Client: The target is the molecular chaperone DnaJ from Betaproteobacteria, possibly just one domain of it: MSQQTAQGYRVACPRCAGTGRVDRHANVRGGVCFACGGSGYRVQKTAPAAPARRFAVSACARRTGELVSPVFWLMAKTERAALTKARAQISKGTGYDPATVTVQPSN

The starting nanobody is: QVQLVESGGGLVQPGRSLRLSCAASGYDVDLFERAWYRQAPGKQRELVASISSGGRPIYADSVKGRFTISRDNGKNTVYLQMNSLKPEDTAVYYCNVGLFYYWGQGTQVTVSS

The predicted pose of the binder on its target:
Amino acid sequence: MSQQTAQGYRVACPRCAGTGRVDRHANVRGGVCFACGGSGYRVQKTAPAAPARRFAVSACARRTGELVSPVFWLMAKTERAALTKARAQISKGTGYDPATVTVQPSN
Amino acid sequence: QVQLVESGGGLVQPGRSLRLSCAASGYDVDLFERAWYRQAPGKQRELVASISSGGRPIYADSVKGRFTISRDNGKNTVYLQMNSLKPEDTAVYYCNVGLFYYWGQGTQVTVSS
């Protein structure tokens, strides 16, 4: 829920969850969230961290060449991170060729 | 050489539970991800659940909320607790060490009224 602007990234204010209002403060300044002043957002210079997501890991068996899709799943924040993790994991064993590793987002 | 022995399958009525076990021998599998696959007649083998060496599980959407994978590293054993079984869960279930290409004989699970 971030938006990039010239001043940085707008992210939902964590105090009010993007509403600009806090119910426990209803009798104080009309329930305005003091942390964001009612705007519902704050600005940060760096992109907000992406949540981890599931990736399916595929690879070819060394002995037979069979593509197994998937061999396993893993959680990572980006596809690049998923691929790095997947190759490292595959390399710990003997069954699959690390050079054939691919990853795909999975629900 | 890794040897994997699955057990715990059987014939059960829908809505019942089974617990599958997979003991590994011939290698220390505690350092590796473990997984369960299943294959119904005429269908491709599908990954059901996996569990990391640290114990973090991941599930296929079709079984999430009903199946629980767990591991006992002291025994080189991985388990699949299958609750609320449906006829669609009928298959031969195979365990796997995720870094090795090896499939045992499997254990039959049949869910039928």
């Amino acid at each position: 829920m971030s938006q990039q602007t010239a001043q940085g990234y707008r992210v939902a204010c964590p105090r009010c969850a993007g509403t600009g209002r806090v119910d426990r403060h209803a009798n104080v300044r009309g329930g305005v969230c003091f942390a964001c002043g009612g705007s519902g957002y704050r600005v940060q210079k760096t992109a907000p961290a992406a949540p981890a997501r599931r990736f399916a890991v595929s690879a070819c068996a060394r002995r037979t060449g069979e593509l197994v899709s998937p061999v396993f799943w893993l959680m990572a924040k980006t596809e690049r991170a998923a691929l790095t993790k997947a190759r490292a994991q595959i390399s710990k064993g003997t069954g699959y060729d690390p050079a054939t590793v691919t990853v795909q987002p999975s629900n | 050489q890794v040897q994997l022995v699955e057990s715990g399958g059987g014939l059960v009525q829908p809505g019942r539970s089974l617990r599958l076990s997979c003991a590994a021998s011939g290698y220390d599998v505690d350092l590796f991800e473990r997984a369960w696959y299943r294959q119904a007649p005429g269908k491709q083998r599908e990954l059901v659940a996996s569990i990391s060496s640290g114990g973090r599980p991941i599930y296929a959407d079709s079984v999430k909320g009903r199946f629980t994978i767990s591991r006992d590293n002291g025994k080189n054993t991985v388990y699949l607790q299958m609750n609320s079984l449906k006829p669609e869960d009928t298959a031969v279930y195979y365990c796997n060490v995720g870094l090795f290409y090896y499939w045992g004989q499997g254990t039959q699970v049949t869910v039928s009224s």

Consultant: All the structures and binding effects here are computed predictions, not laboratory measurements.

Client: Numbering each chain sequentially, does giving the binder tyrosine in place of Phe32 and methionine in place of Leu99 tighten or loosen the modelled complex?

Consultant: Neither; it is about the same. These CDR1 and CDR3 mutations keep similar side chains, and neither design has a reliable placement on the target. The start remains the working design.

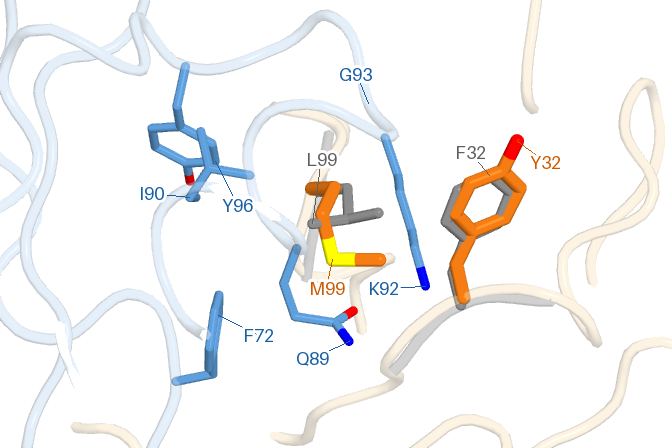
Tyr32 and Met99 near target Phe72, Gln89 and Tyr96, with old side chains gray, new ones orange and target residues blue. In every panel, a dashed line is a polar contact in that particular model; the description keeps to bonds found in a majority of the models.

Client: Does arginine in place of Ile58, with phenylalanine in place of Tyr101, improve binding?

Consultant: No, predicted binding is worse. CDR2 gains a positive charge and CDR3 loses a hydroxyl, but the docking is too uncertain to say why that hurts.

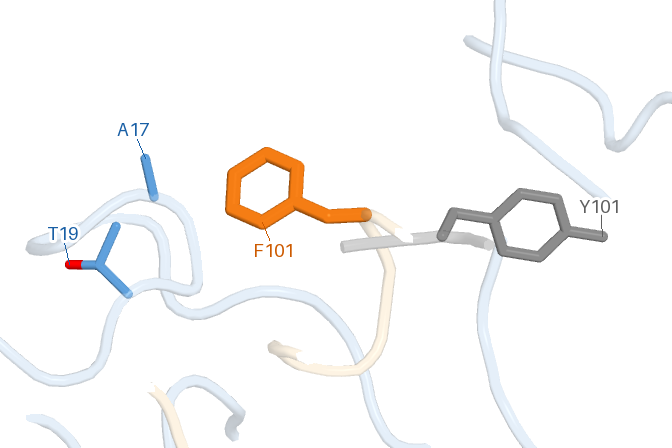
Phe101 near target Ala17 and Thr19, with the old binder overlaid on the new pose.

Client: True or false: tryptophan in place of Phe32 and glutamine in place of Leu99 make a weaker binder.

Consultant: True, in the prediction. One position becomes bulkier and the other polar, with no trustworthy contacts to explain the decline.

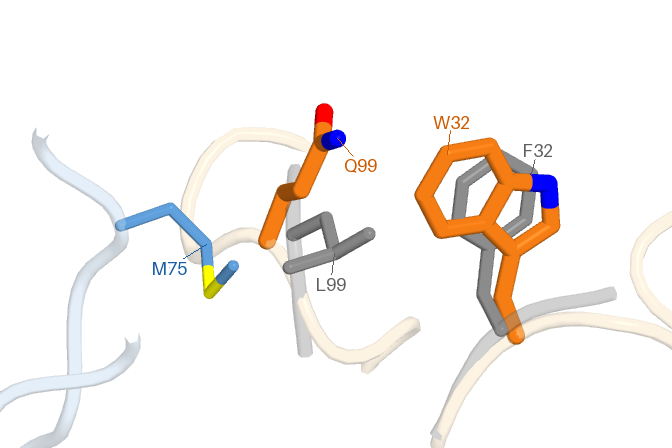
Trp32 and Gln99 with target Met75, the old binder overlaid on the new pose.

Client: Do valine in place of Tyr59 and threonine in place of Leu99 weaken binding?

Consultant: Yes, it is predicted to be weaker. Both the CDR2 and CDR3 positions get smaller, branched side chains, but the binder's position is still unresolved.

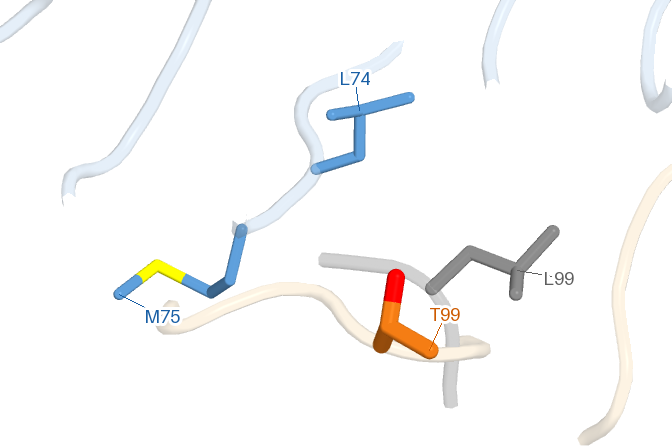
Thr99 near target Leu74 and Met75, with the old binder overlaid on the new pose.

Client: Is alanine in place of Leu99, with aspartate in place of Tyr101, likely to make it stickier?

Consultant: No, the model suggests little change. CDR3 loses bulk and gains a negative charge, though a tie between two uncertain poses says little about tolerance.

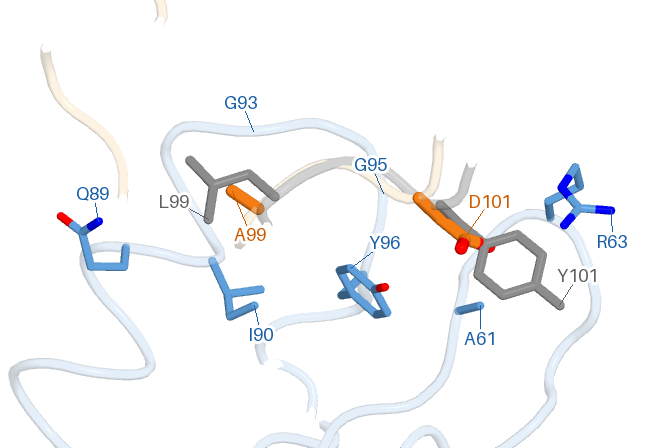
Ala99 and Asp101 near target Arg63, Ile90 and Tyr96.

Client: Is binding preserved, improved or reduced with asparagine in place of Glu33 and phenylalanine in place of Tyr101?

Consultant: Reduced, as computed. CDR1 loses a charge, and Phe101 again appears in a weaker candidate, but never alone or with dependable contacts.

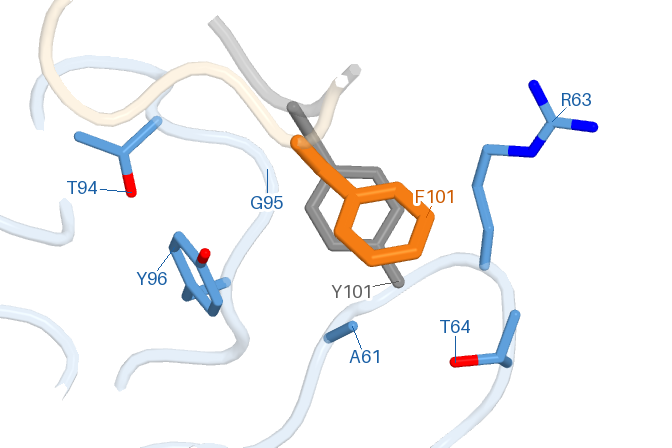
Phe101 near target Ala61, Arg63 and Tyr96, with the old binder overlaid on the new pose.

Client: Do glycines in place of both Leu99 and Phe100 tighten or loosen the complex?

Consultant: They loosen the modelled complex. Removing two hydrophobic side chains may leave CDR3 floppier, though no credible pose supports that guess.

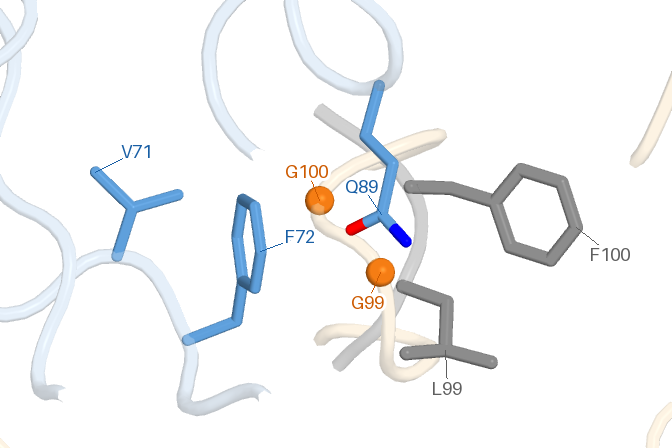
Gly99 and Gly100 near target Val71, Phe72 and Gln89, with the old binder overlaid on the new pose.

Client: Does alanine in place of Leu99, with methionine in place of Tyr101, bind better?

Consultant: No, it is predicted to bind worse. Ala99 fared better alongside Asp101, but neither candidate docks convincingly, so the reason is unclear. The start is still the working design.

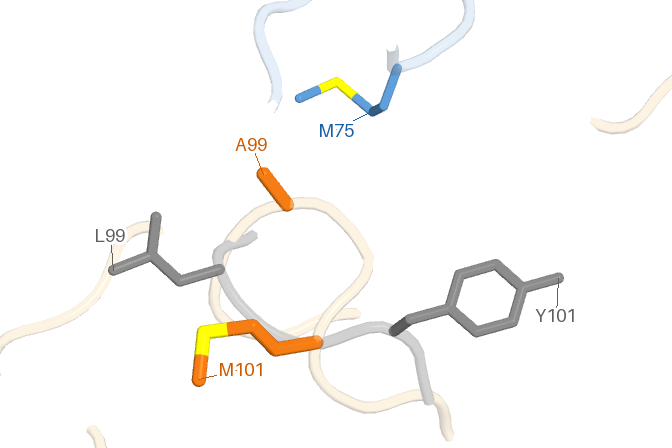
Ala99 and Met101 with target Met75, the old binder overlaid on the new pose.

Client: True or false: glutamate in place of Ile58 and glycine in place of Phe100 weaken binding.

Consultant: False; predicted binding is far stronger, and a well-defined pose appears. Binder Glu58 forms a salt bridge with target Arg54 and rests against target Trp73, while Gly100 only grazes target Tyr96. Glutamate supplies a complementary charge that isoleucine lacks, and removing the phenylalanine ring may make room for CDR3. Their contributions cannot be separated, and both enter the working design.

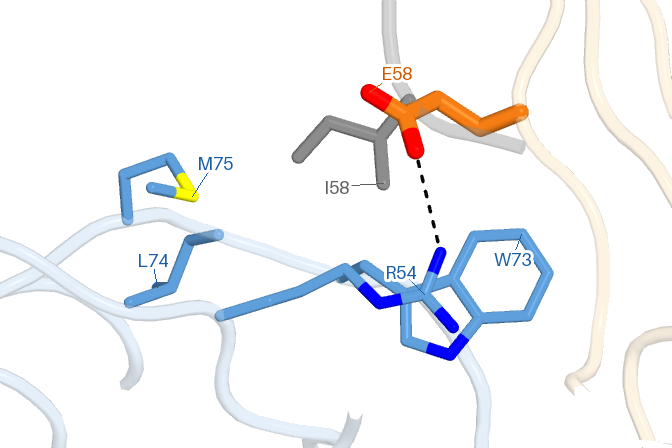
Glu58 near target Arg54, Trp73, Leu74 and Met75.

Client: Do methionine in place of Ser50 and histidine in place of Tyr101 make it a weaker binder?

Consultant: No, a stronger one in the model. In CDR2, Ser50 hardly reaches target Trp73, whereas the longer, hydrophobic Met50 lies against both Phe72 and Trp73, plausibly filling space beside their rings. His101 trades tyrosine's contact with target Arg63 for Ala61 and Tyr96, keeping Gly95. Hydrogen bonds also appear from binder Gly100's backbone to target Tyr96 and from binder Trp103 to target Glu66. Both mutations are kept.

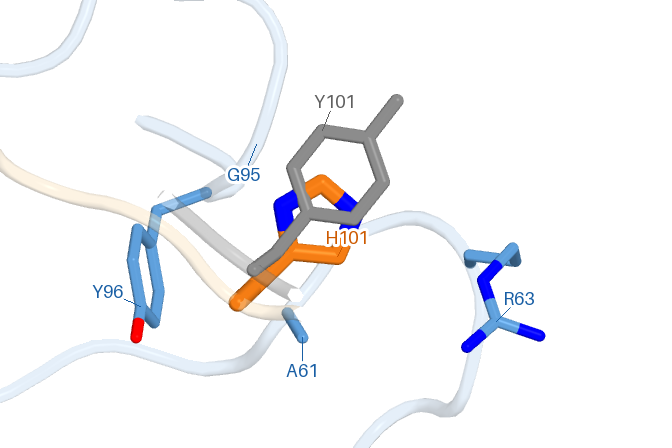
His101 near target Ala61, Arg63, Gly95 and Tyr96.

Client: Are serine in place of Asp30 and asparagine in place of Gly54 likely to make the binder stickier?

Consultant: No, likely much less sticky. Neither position, in CDR1 and CDR2 respectively, steadily touches the target before or after. Yet binder Gly100 loses its hydrogen bond, and His101 leaves target Gly95 and Tyr96. An indirect change in loop shape is possible, but the local contacts do not explain it.

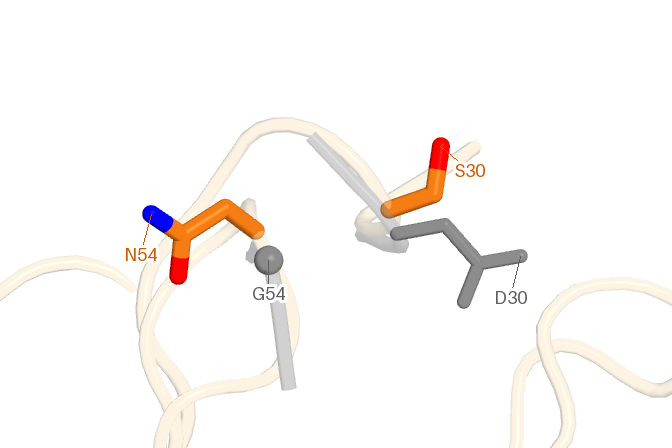
Ser30 and Asn54, with no target residue close enough to draw.

Client: What happens to binding with leucine in place of Tyr59 and aspartate in place of Tyr102?

Consultant: It is predicted to be preserved. Binder position 59 bonds to target Arg54 through its backbone, which leucine also does. In CDR3, Asp102 replaces tyrosine's packing against target Arg63 with a salt bridge, for no net gain. The working design stays as it is.

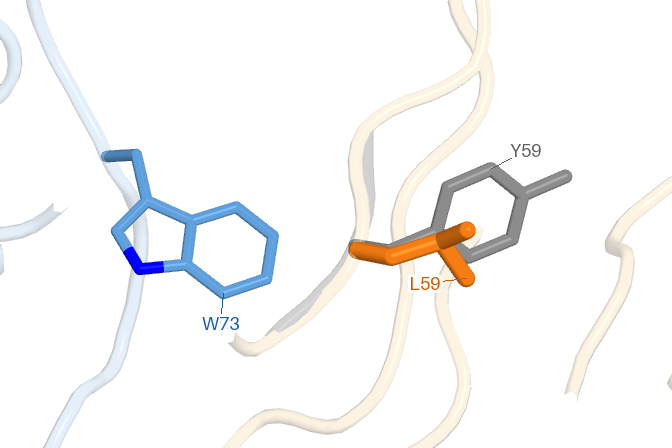
Leu59 near target Trp73.

Client: Do valine in place of Leu99 and histidine in place of Tyr102 tighten or loosen the complex?

Consultant: They greatly loosen the modelled complex, which no longer has a dependable pose. In the working design, Leu99 touches target Phe72 and Tyr102 touches target Arg63. Valine may be too short to reach the ring, but His102 could also contribute.

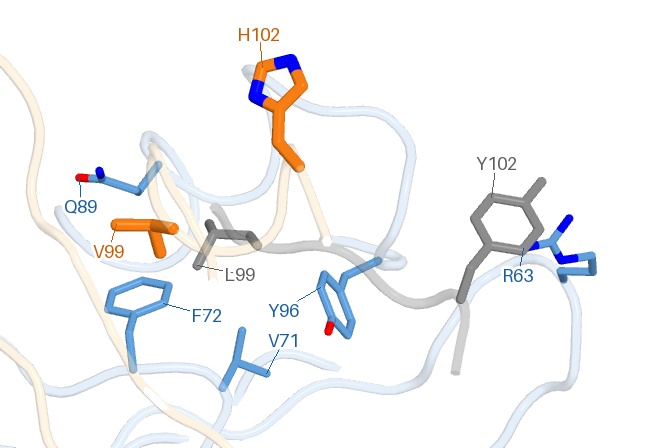
Val99 and His102 near target Arg63, Phe72 and Tyr96.

Client: Does arginine in place of Tyr59, with phenylalanine in place of Tyr102, improve binding?

Consultant: No, predicted binding is far worse. Arg59 keeps the backbone bond to target Arg54, but Phe102 has no steady contact. Binder Leu99 gains target Gln89, while Gly100 and His101 lose target Tyr96, and Trp103 loses target Glu66. That suggests CDR3 shifts, though either mutation could be responsible.

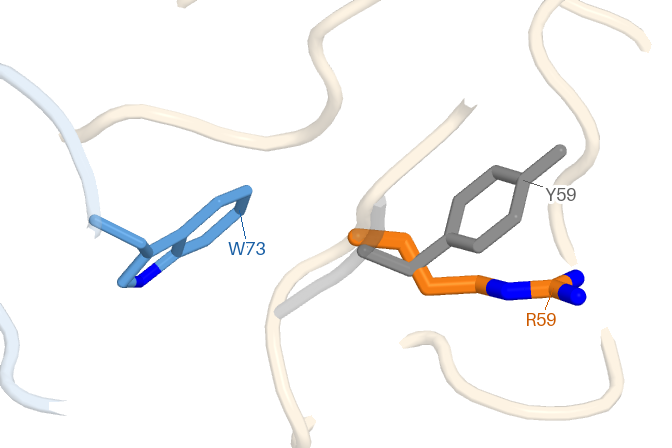
Arg59 near target Trp73.

Client: True or false: proline in place of Tyr59 and serine in place of Tyr102 weaken binding.

Consultant: True, and the predicted drop is large. Pro59 retains the backbone bond, while Ser102 loses touch with target Arg63. Binder Lys64 loses its hydrogen bond to target Asn107's backbone, though it also moves away from the like charge of target Arg54. Proline may distort this stretch of the binder, but its effect is not isolated.

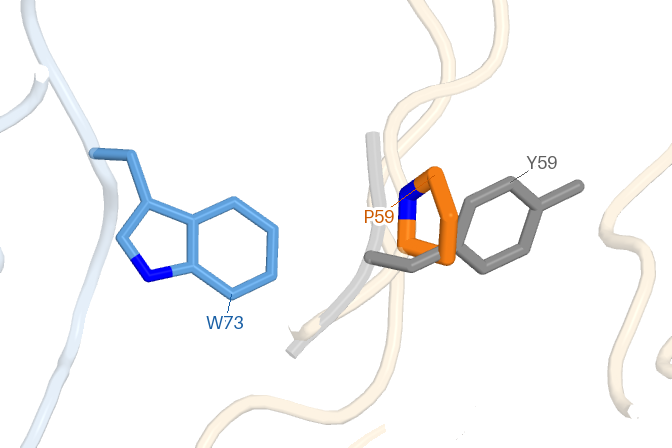
Pro59 near target Trp73.

Client: Do aspartate in place of Glu58 and asparagine in place of Tyr102 make a weaker binder?

Consultant: No, computed binding barely shifts. The shorter Asp58 still pairs with target Arg54 and touches Trp73, so either acid seems to serve. Asn102 gives up target Arg63, and binder Trp103 loses its bond to target Glu66, suggesting neither contact is essential. The working design is unchanged.

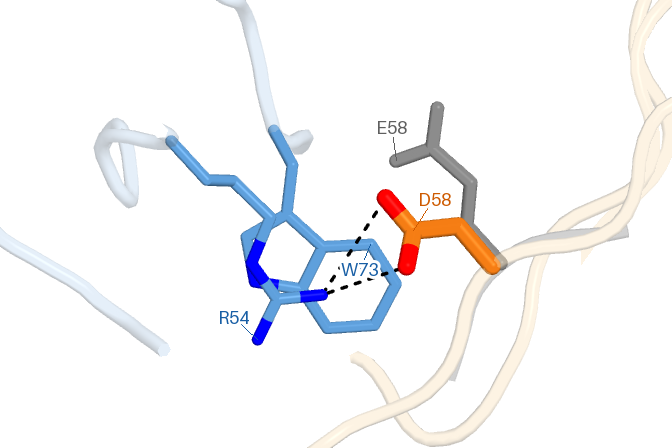
Asp58 near target Arg54 and Trp73.

Client: Are asparagine in place of Gly100 and arginine in place of Tyr102 likely to make it stickier?

Consultant: Yes, likely stickier. Asn100 nestles against target Thr94, replacing glycine's backbone bond to Tyr96, while Arg102 makes no lasting contact. Binder His101 gains a hydrogen bond to target Glu66 and a backbone pairing with Thr94, and binder Arg45 now meets Glu66. Binder Trp103 loses Glu66, and binder Asp61 loses its bond to target Asn107's backbone. A better-seated CDR3 may outweigh those losses, and both mutations join the working design.

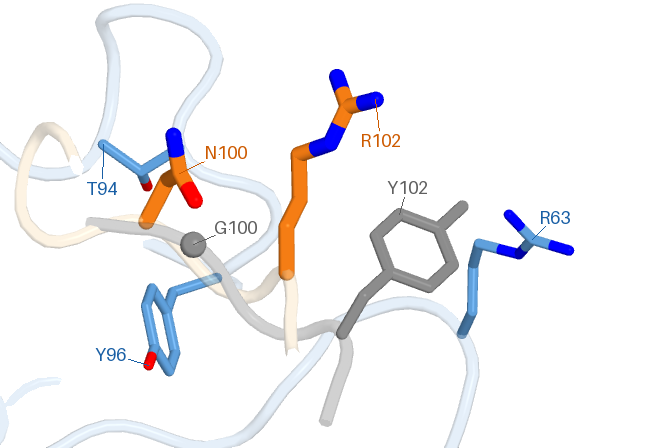
Asn100 and Arg102 near target Arg63, Thr94 and Tyr96.

Client: Is binding preserved, improved or reduced with isoleucine in place of Glu58 and lysine in place of Asn100?

Consultant: Sharply reduced in the prediction, and the pose becomes uncertain. Isoleucine cannot form the salt bridge to target Arg54, and lysine puts a long, charged chain where asparagine meets target Thr94. Either could matter.

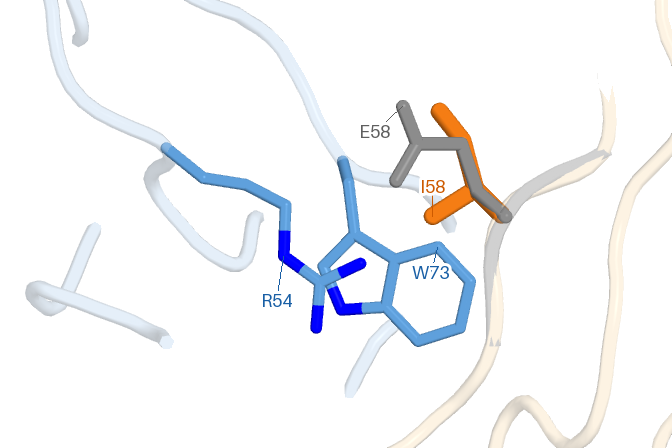
Ile58 near target Arg54 and Trp73, with the candidate overlaid on the earlier design's pose.

Client: Do asparagine in place of Leu99 and serine in place of Asn100 tighten or loosen the complex?

Consultant: They loosen the modelled complex greatly, leaving no reliable placement. Polar Asn99 is probably a poor partner for target Phe72, and serine may fit target Thr94 less well.

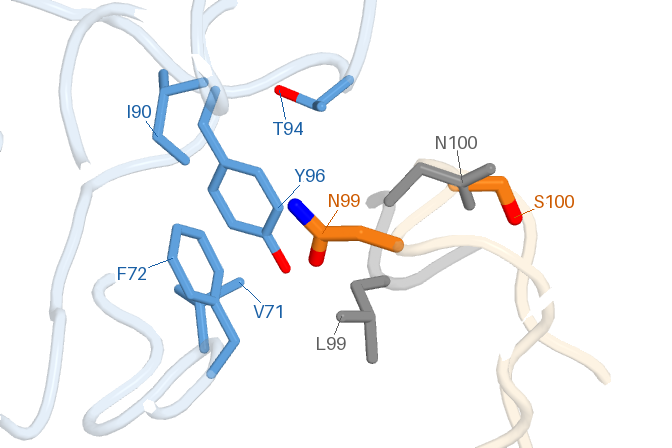
Asn99 and Ser100 near target Phe72, Thr94 and Tyr96, with the candidate overlaid on the earlier design's pose.

Client: Which design is best overall?

Consultant: The one carrying Met50, Glu58, Asn100, His101 and Arg102. It has a confident modelled interface and is predicted to bind far better than the start: QVQLVESGGGLVQPGRSLRLSCAASGYDVDLFERAWYRQAPGKQRELVAMISSGGRPEYADSVKGRFTISRDNGKNTVYLQMNSLKPEDTAVYYCNVGLNHRWGQGTQVTVSS

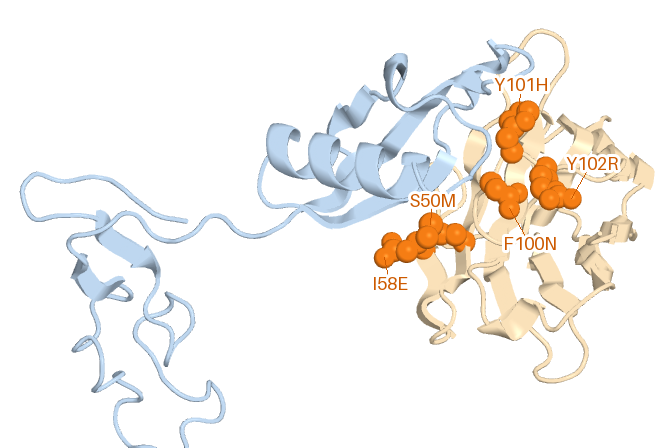
The whole final complex, with the target pale blue, the binder pale orange and the mutated side chains as orange spheres.

Client: What does this target want from a binder?

Consultant: The predictions favor hydrophobic side chains against the target's Val71, Phe72 and Trp73, supplied by binder Met50 and Leu99 and framework residues Tyr37, Leu47 and Ala60. Around that core they favor matched charges: glutamate or aspartate at binder 58, together with Asp61, facing target Arg54, and binder Arg45 facing target Glu66. Binder Arg45 and Leu47 also pair their backbones with target Ser69 and Pro70.

Along the target loop from Thr94 to Tyr96, they favor a compact residue at binder 100, glycine or asparagine, and histidine at 101, which can both pack and hydrogen-bond. Position 102 needs no steady contact, and 59 bonds through its backbone and accepts leucine.

They argue against losing the acid at 58, shortening Leu99 or making it polar, putting arginine or proline at 59, and changing Asp30 and Gly54 together. All mutations come in pairs, so preferences at single positions remain inferences.